Target, a MoaD/ThiS family protein from Ignisphaera aggregans: MKKKICVKLKVLPPFTPNLKTIESMLHLEDGPTLAKLLTKASNQGILEINKLIEGDELKDNIVILINGKTIFDLKQELNDGDRVVIMPLAPGG

Starting binder, a nanobody: QVQLQESGGGLVQAGGSLRLSCAASGNTNLIVAMGWYRQAPGKERELVASILGYRRTNYADSVKGRFTISRDNAKNTVYLQMNSLKPEDTAVYYCAAEVLDIPEDYTYPPRIVVYWGQGTQVTVSS

The target site combines hydrophobic strand residues (Leu12, Val63, Leu65, Val85, Met87) and Lys10 with loops carrying Glu57, Asp60, Lys69, Thr70 and Phe72, and a tail from Leu89 to Gly93. All structures and binding changes here are computational predictions, not observations.

Numbering runs sequentially along each chain, without an antibody scheme, and residues belong to the binder unless assigned to the target. Each variant is made from the best design so far, the parent, and compared with it.

## Variant 1

Asn29 in CDR1 rests against target Lys69 and hydrogen-bonds through its backbone to target Thr70. Tyr54 in CDR2 grazes target Phe72, and Pro110 in CDR3 lies on target Met87. What does Asn29Phe + Tyr54Asp + Pro110Ile do?

It is expected to reduce affinity sharply. No reliable binding arrangement emerges, and the edits cannot be judged separately.

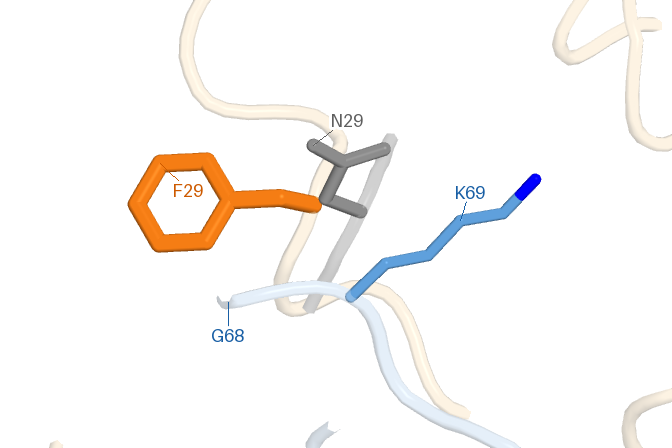
Asn29Phe beside target Gly68 and Lys69, with the old side chain gray, the new one orange and target residues blue. Each close-up shows one of several predicted models, with close polar atoms joined by dashes; only those that persist from model to model count as bonds in the text.

## Variant 2

Leu30 in CDR1 sits against target Leu65. How does Leu30Phe fare?

This edit alone is predicted to be highly deleterious, leaving no dependable model of the complex. A rigid aromatic ring is probably too bulky for the space leucine fills.

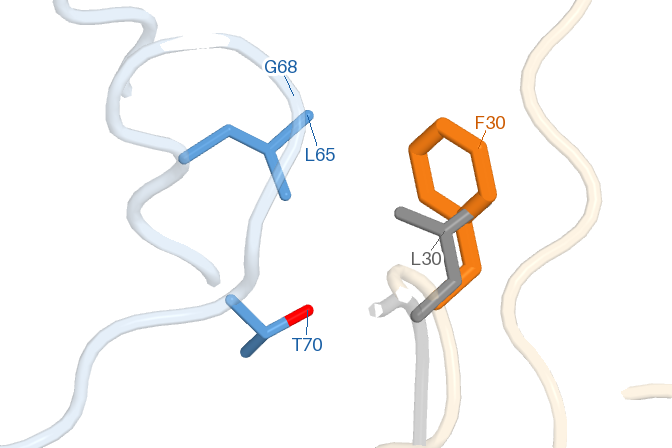
Leu30Phe with target Leu65, Gly68 and Thr70.

## Variant 3

Val32 in CDR1 touches target Phe72, while Asn29 meets target Lys69 and Thr70 and Pro110 meets target Met87. What follows from Asn29Gln + Val32Met + Pro110Ala?

The combination is predicted to be neutral. Gln29 keeps the backbone pairing with target Thr70 but loses a second hydrogen bond, and Met32 extends to that threonine. Ala110 trades its packing for backbone bonds with target Pro88 and Ala90. Gains and losses may cancel.

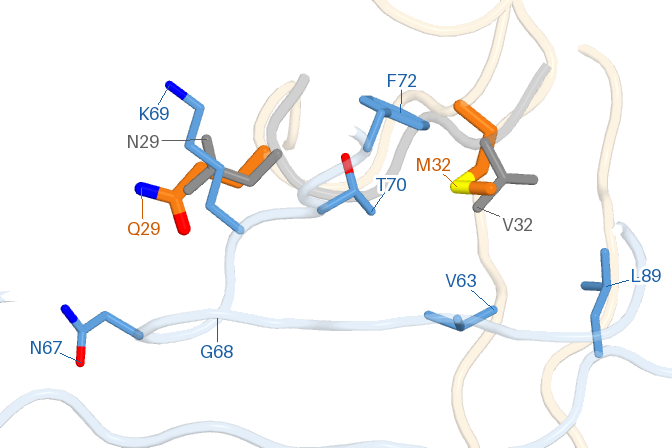
Asn29Gln + Val32Met near target Lys69, Thr70 and Phe72.

## Variant 4

What happens when Val32Ile enlarges the side chain facing target Phe72?

Predicted affinity hardly moves. Ile32 additionally reaches target Thr70 and Leu89, while Arg56 loses a hydrogen bond to the backbone of target Leu58. There seems to be room here, but filling it is not enough.

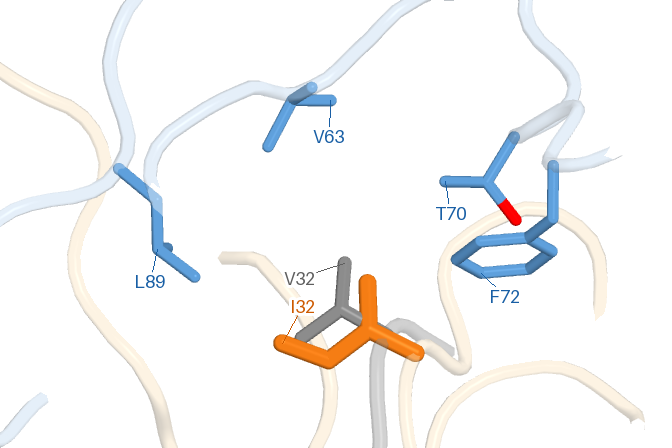
Val32Ile among target Val63, Thr70, Phe72 and Leu89.

## Variant 5

Ile112 in CDR3 leans on target Leu89. Does Ile112Leu matter?

The swap is predicted to be harmless. Leucine keeps the same partner, suggesting that either branching pattern serves this hydrophobic contact.

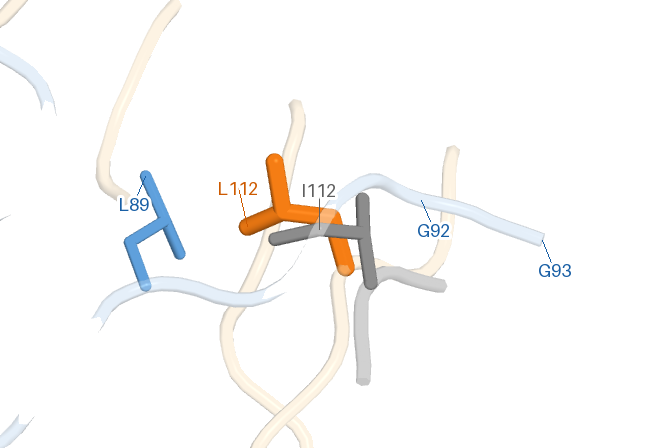
Ile112Leu near target Leu89, Gly92 and Gly93.

## Variant 6

The backbone of Ile31 hydrogen-bonds to target Thr70, Tyr54 skims target Phe72, and Pro110 covers target Met87. What is the effect of Ile31Gly + Tyr54Trp + Pro110Val?

The variant is far inferior by the score, with no trustworthy placement on the target. Glycine may loosen CDR1, although the other edits could equally be responsible.

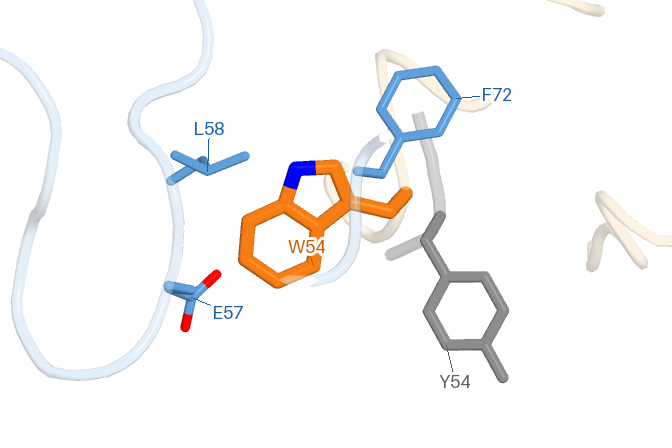
Tyr54Trp near target Glu57, Leu58 and Phe72.

## Variant 7

In CDR3, Glu98 has no lasting target contact, Leu100 touches target Val63, and Tyr106 spans target Lys10, Leu12 and Met87. How does Glu98Asn + Leu100His + Tyr106Ala compare?

A large drop in affinity is expected, and the binding geometry becomes uncertain. Making one hydrophobic contact polar while truncating another plausibly weakens the hold on the target's strands.

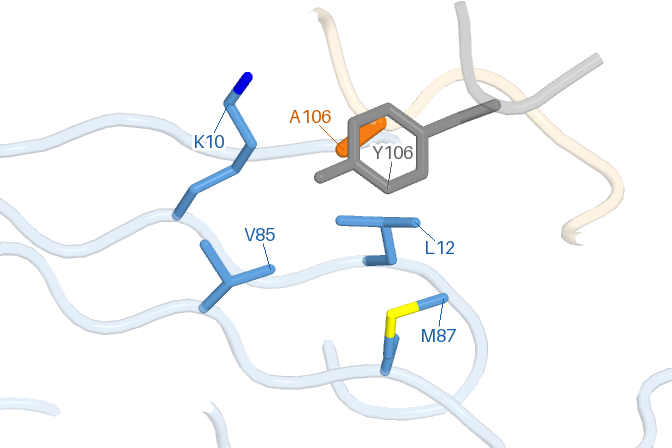
Tyr106Ala with target Lys10, Leu12, Val85 and Met87.

## Variant 8

Arg55 in CDR2 forms a salt bridge with target Glu57. Ile31 bonds to target Thr70, and Tyr106 lies across target Lys10, Leu12 and Met87. What about Ile31Tyr + Arg55Lys + Tyr106Trp?

It is predicted to be harmful, and no convincing complex results. Lysine preserves the charge, so the two larger side chains are the likelier, though unproven, cause.

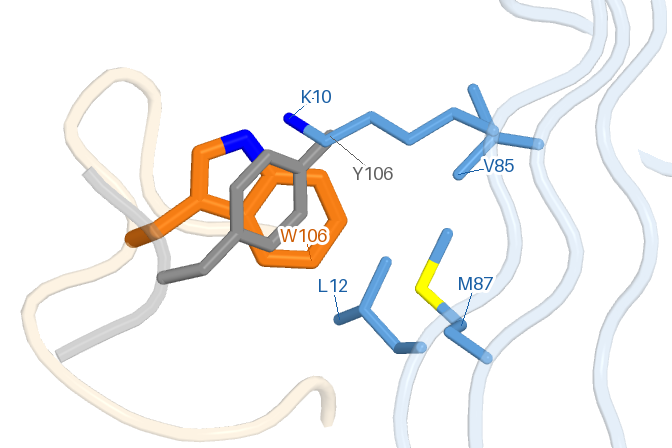
Tyr106Trp with target Lys10, Leu12, Val85 and Met87.

## Variant 9

Arg55Ser removes the positive charge paired with target Glu57. What results?

The edit is predicted to be neutral. Ser55 makes no persistent contact, so the bridge apparently contributes little, as is common for ion pairs exposed to water.

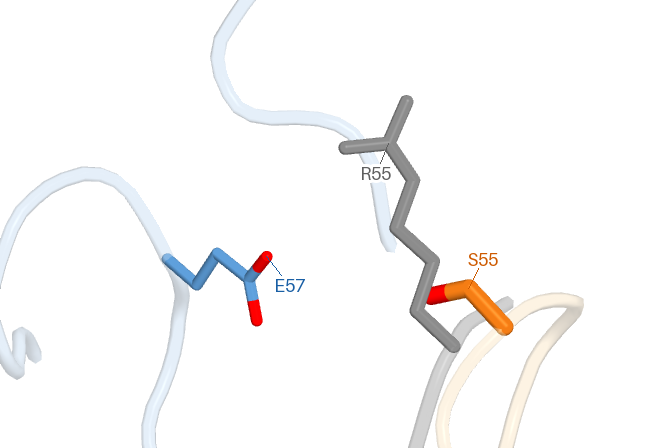
Arg55Ser beside target Glu57.

## Variant 10

Val32 touches target Phe72, Leu52 in CDR2 abuts target Asp60, and Ile112 meets target Leu89. What does Val32Ile + Leu52Tyr + Ile112Pro bring?

It is expected to enhance affinity greatly, and all three edits enter the new parent. Ile32 reaches target Thr70, Phe72 and Leu89, and Tyr52 turns to the same Phe72. Along the target's tail, Pro112 meets Gly92, while the binder's Pro109 packs against target Ala90 and Pro110 forms a backbone bond with it.

Aromatic packing and a stiffer CDR3 may both help. Val32Ile alone was neutral, so the gain seems to need at least one of its companions.

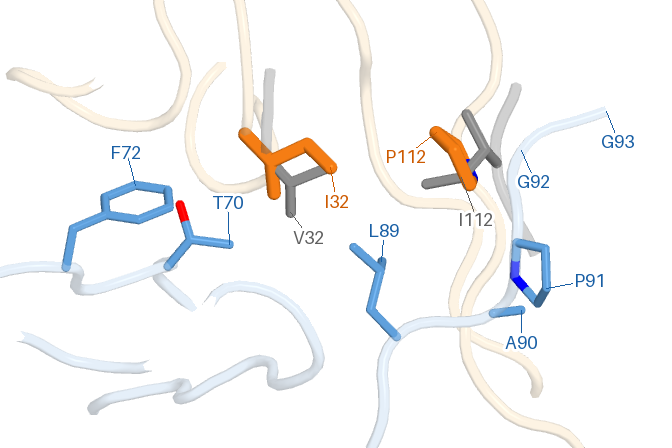
Val32Ile + Ile112Pro with target Thr70, Phe72, Leu89 and Gly92.

## Variant 11

Asn29 and Ile31 hold target Thr70 through their backbones, and Tyr106 now covers target Lys10, Leu12, Val85 and Met87. How does Asn29Asp + Ile31Val + Tyr106Lys perform?

It is predicted to be strongly deleterious. Asp29 and Val31 retain their contacts, whereas Lys106 has no steady partner. That points to Tyr106Lys, without isolating it: a positive charge poorly suits a hydrophobic patch bordered by target Lys10.

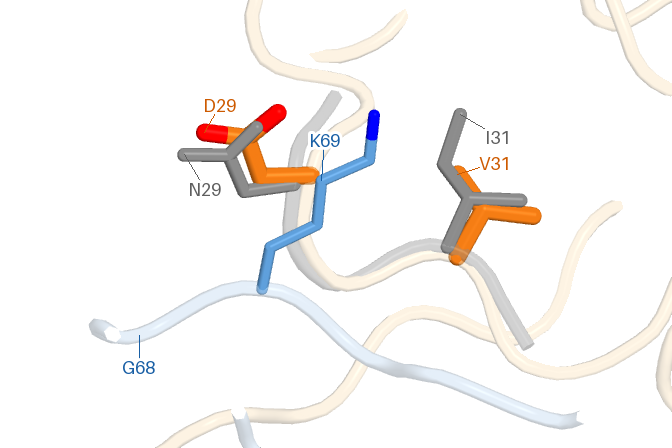
Asn29Asp + Ile31Val near target Gly68 and Lys69.

## Variant 12

Met34 in CDR1 has no regular contact with the target. What does Met34Phe change?

Affinity is expected to stay about level. Phe34 also stays out of the interface, which likely explains this, although Tyr54 picks up target Asp73.

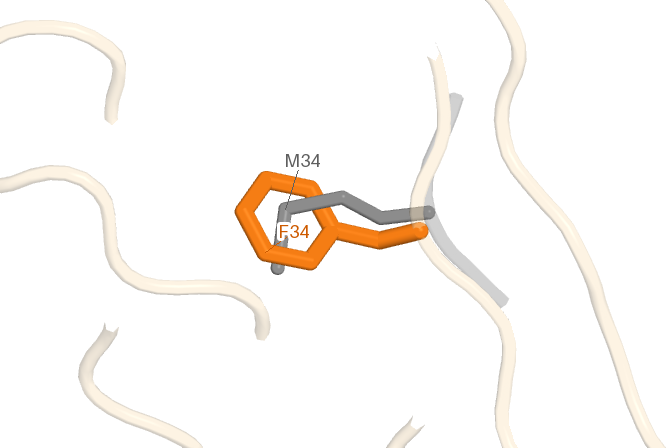
Met34Phe, with no target residue close enough to draw.

## Variant 13

In CDR3, Ile102 rests on target Leu65, while Asp105 and Tyr108 lack stable contacts. What comes of Ile102Val + Asp105Gly + Tyr108Arg?

The set is predicted to be beneficial and is carried forward. Val102 only brushes target Met87, Gly105 and Arg108 find no steady partners, and Pro110 gains target Val63. The loop may settle differently, but the contacts do not clearly explain the gain.

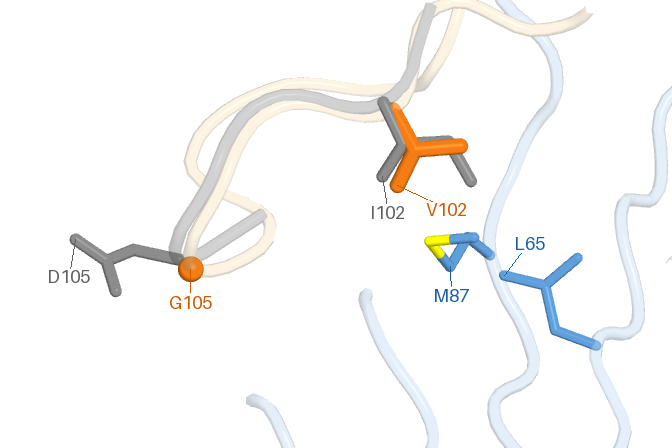
Ile102Val + Asp105Gly near target Leu65 and Met87.

## Variant 14

Val113 in CDR3 makes no sustained target contact. Does Val113Ile make a difference?

It ties with the parent by the score. Ile113 gains no partner, so the added carbon probably has nothing on the target to cover.

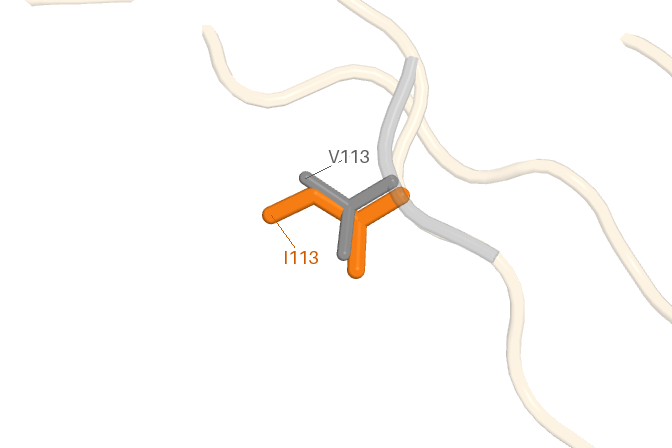
Val113Ile, with no target residue within drawing range.

## Variant 15

Gly53 in CDR2 lightly touches target Phe72, Arg56 forms a salt bridge with target Asp60, and Leu100 contacts target Val63 and Thr70. Where does Gly53Asp + Arg56Leu + Leu100Gly lead?

It is predicted to be very harmful, with no credible binding mode. Adding an acid and removing a base near an acidic target loop could each hurt, as could stripping away the leucine.

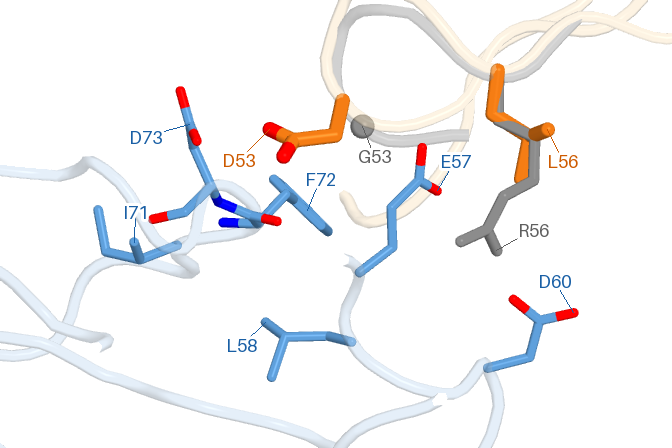
Arg56Leu + Gly53Asp, laid onto the parent's pose, near target Glu57, Asp60 and Phe72.

## Variant 16

Tyr54 now packs against target Phe72. What is the outcome of Tyr54Leu?

The edit is predicted to be harmless. Leu54 merely grazes target Asp73, so this ring appears dispensable, perhaps because Ile32 and Tyr52 already cover target Phe72.

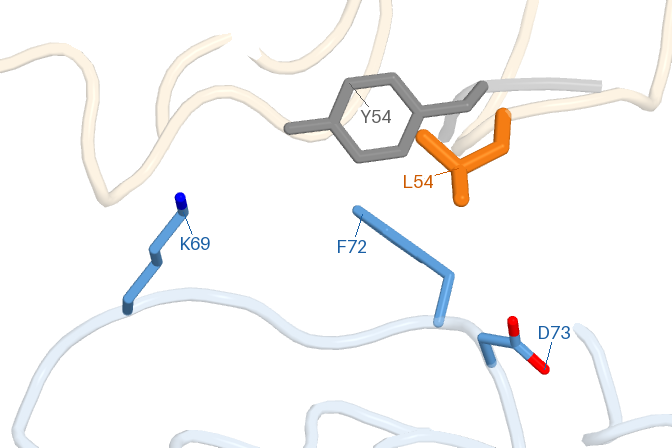
Tyr54Leu near target Lys69, Phe72 and Asp73.

## Variant 17

Pro103 in CDR3 has no consistent target partner. How does Pro103Asp turn out?

It is predicted to be helpful and joins the parent. Asp103 makes no steady contact itself, but the Gly105 backbone now hydrogen-bonds to target Lys10. Tyr106 leaves that lysine and gains target Leu65, and Pro112 adds target Leu89. Releasing proline's backbone constraint may let the loop fit better.

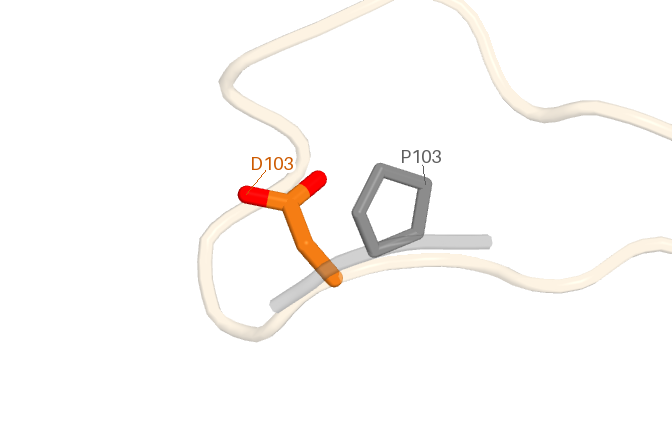
Pro103Asp, with no target residue near enough to show.

## Variant 18

Gly105 bonds through its backbone to target Lys10. What happens when Gly105Asp restores the original residue?

The reversal is predicted to be neutral and is not kept. The hydrogen bond survives, presumably because it needs no side chain, and Tyr106 adds target Arg83. Glycine here thus seems unnecessary.

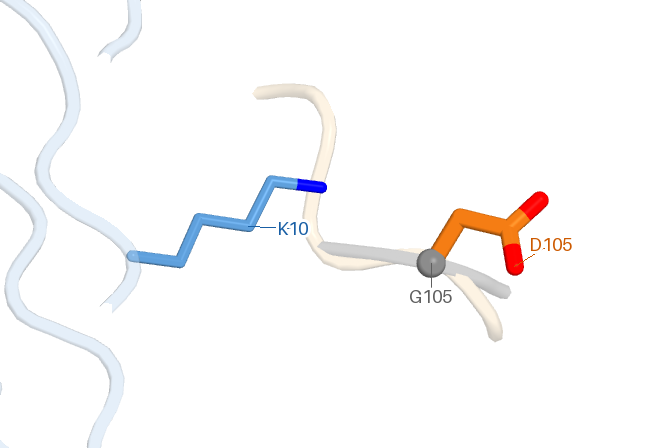
Gly105Asp beside target Lys10.

## The resulting design

The best design overall is variant 17: QVQLQESGGGLVQAGGSLRLSCAASGNTNLIIAMGWYRQAPGKERELVASIYGYRRTNYADSVKGRFTISRDNAKNTVYLQMNSLKPEDTAVYYCAAEVLDVDEGYTRPPRPVVYWGQGTQVTVSS

It carries Val32Ile + Leu52Tyr + Ile102Val + Pro103Asp + Asp105Gly + Tyr108Arg + Ile112Pro. It is far superior to the start by the score, and its interface is modelled with confidence.

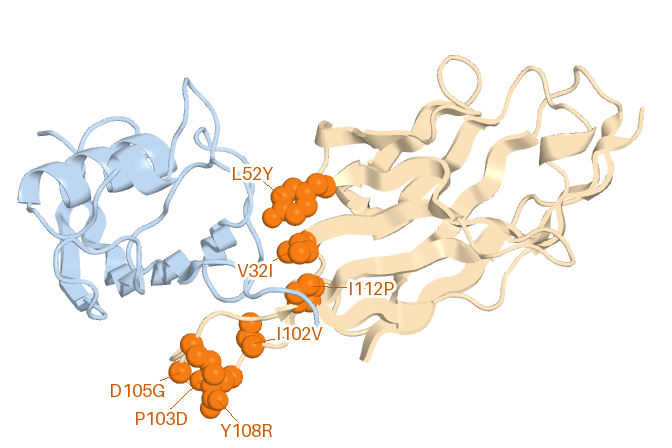
The final complex, with the target pale blue, the binder pale orange and side chains differing from the start as orange spheres.

## What the target wants

The predictions favor hydrophobic cover of the target's strands: Leu30 on target Leu65, Leu100 on target Val63, Tyr106 across target Leu65, Val85 and Met87, and Pro110 on target Val63 and Met87. They also favor keeping the backbone bonds from positions 29 and 31 to target Thr70.

The largest predicted gain combines an aliphatic residue at 32 and an aromatic at 52, both on target Phe72, with proline at 112 against the target's tail. Aspartate is preferred over proline at 103, apparently for loop shape. Arg56 pairs with target Glu57 and Asp60 and is worth retaining, though never tested alone. Positions 34, 54, 55, 105 and 113 tolerate the single edits tried.

The clearest thing to avoid is phenylalanine at 30. Replacing Leu100 or Tyr106 also looks risky: every variant that does so is predicted to bind less well, though always with other edits alongside.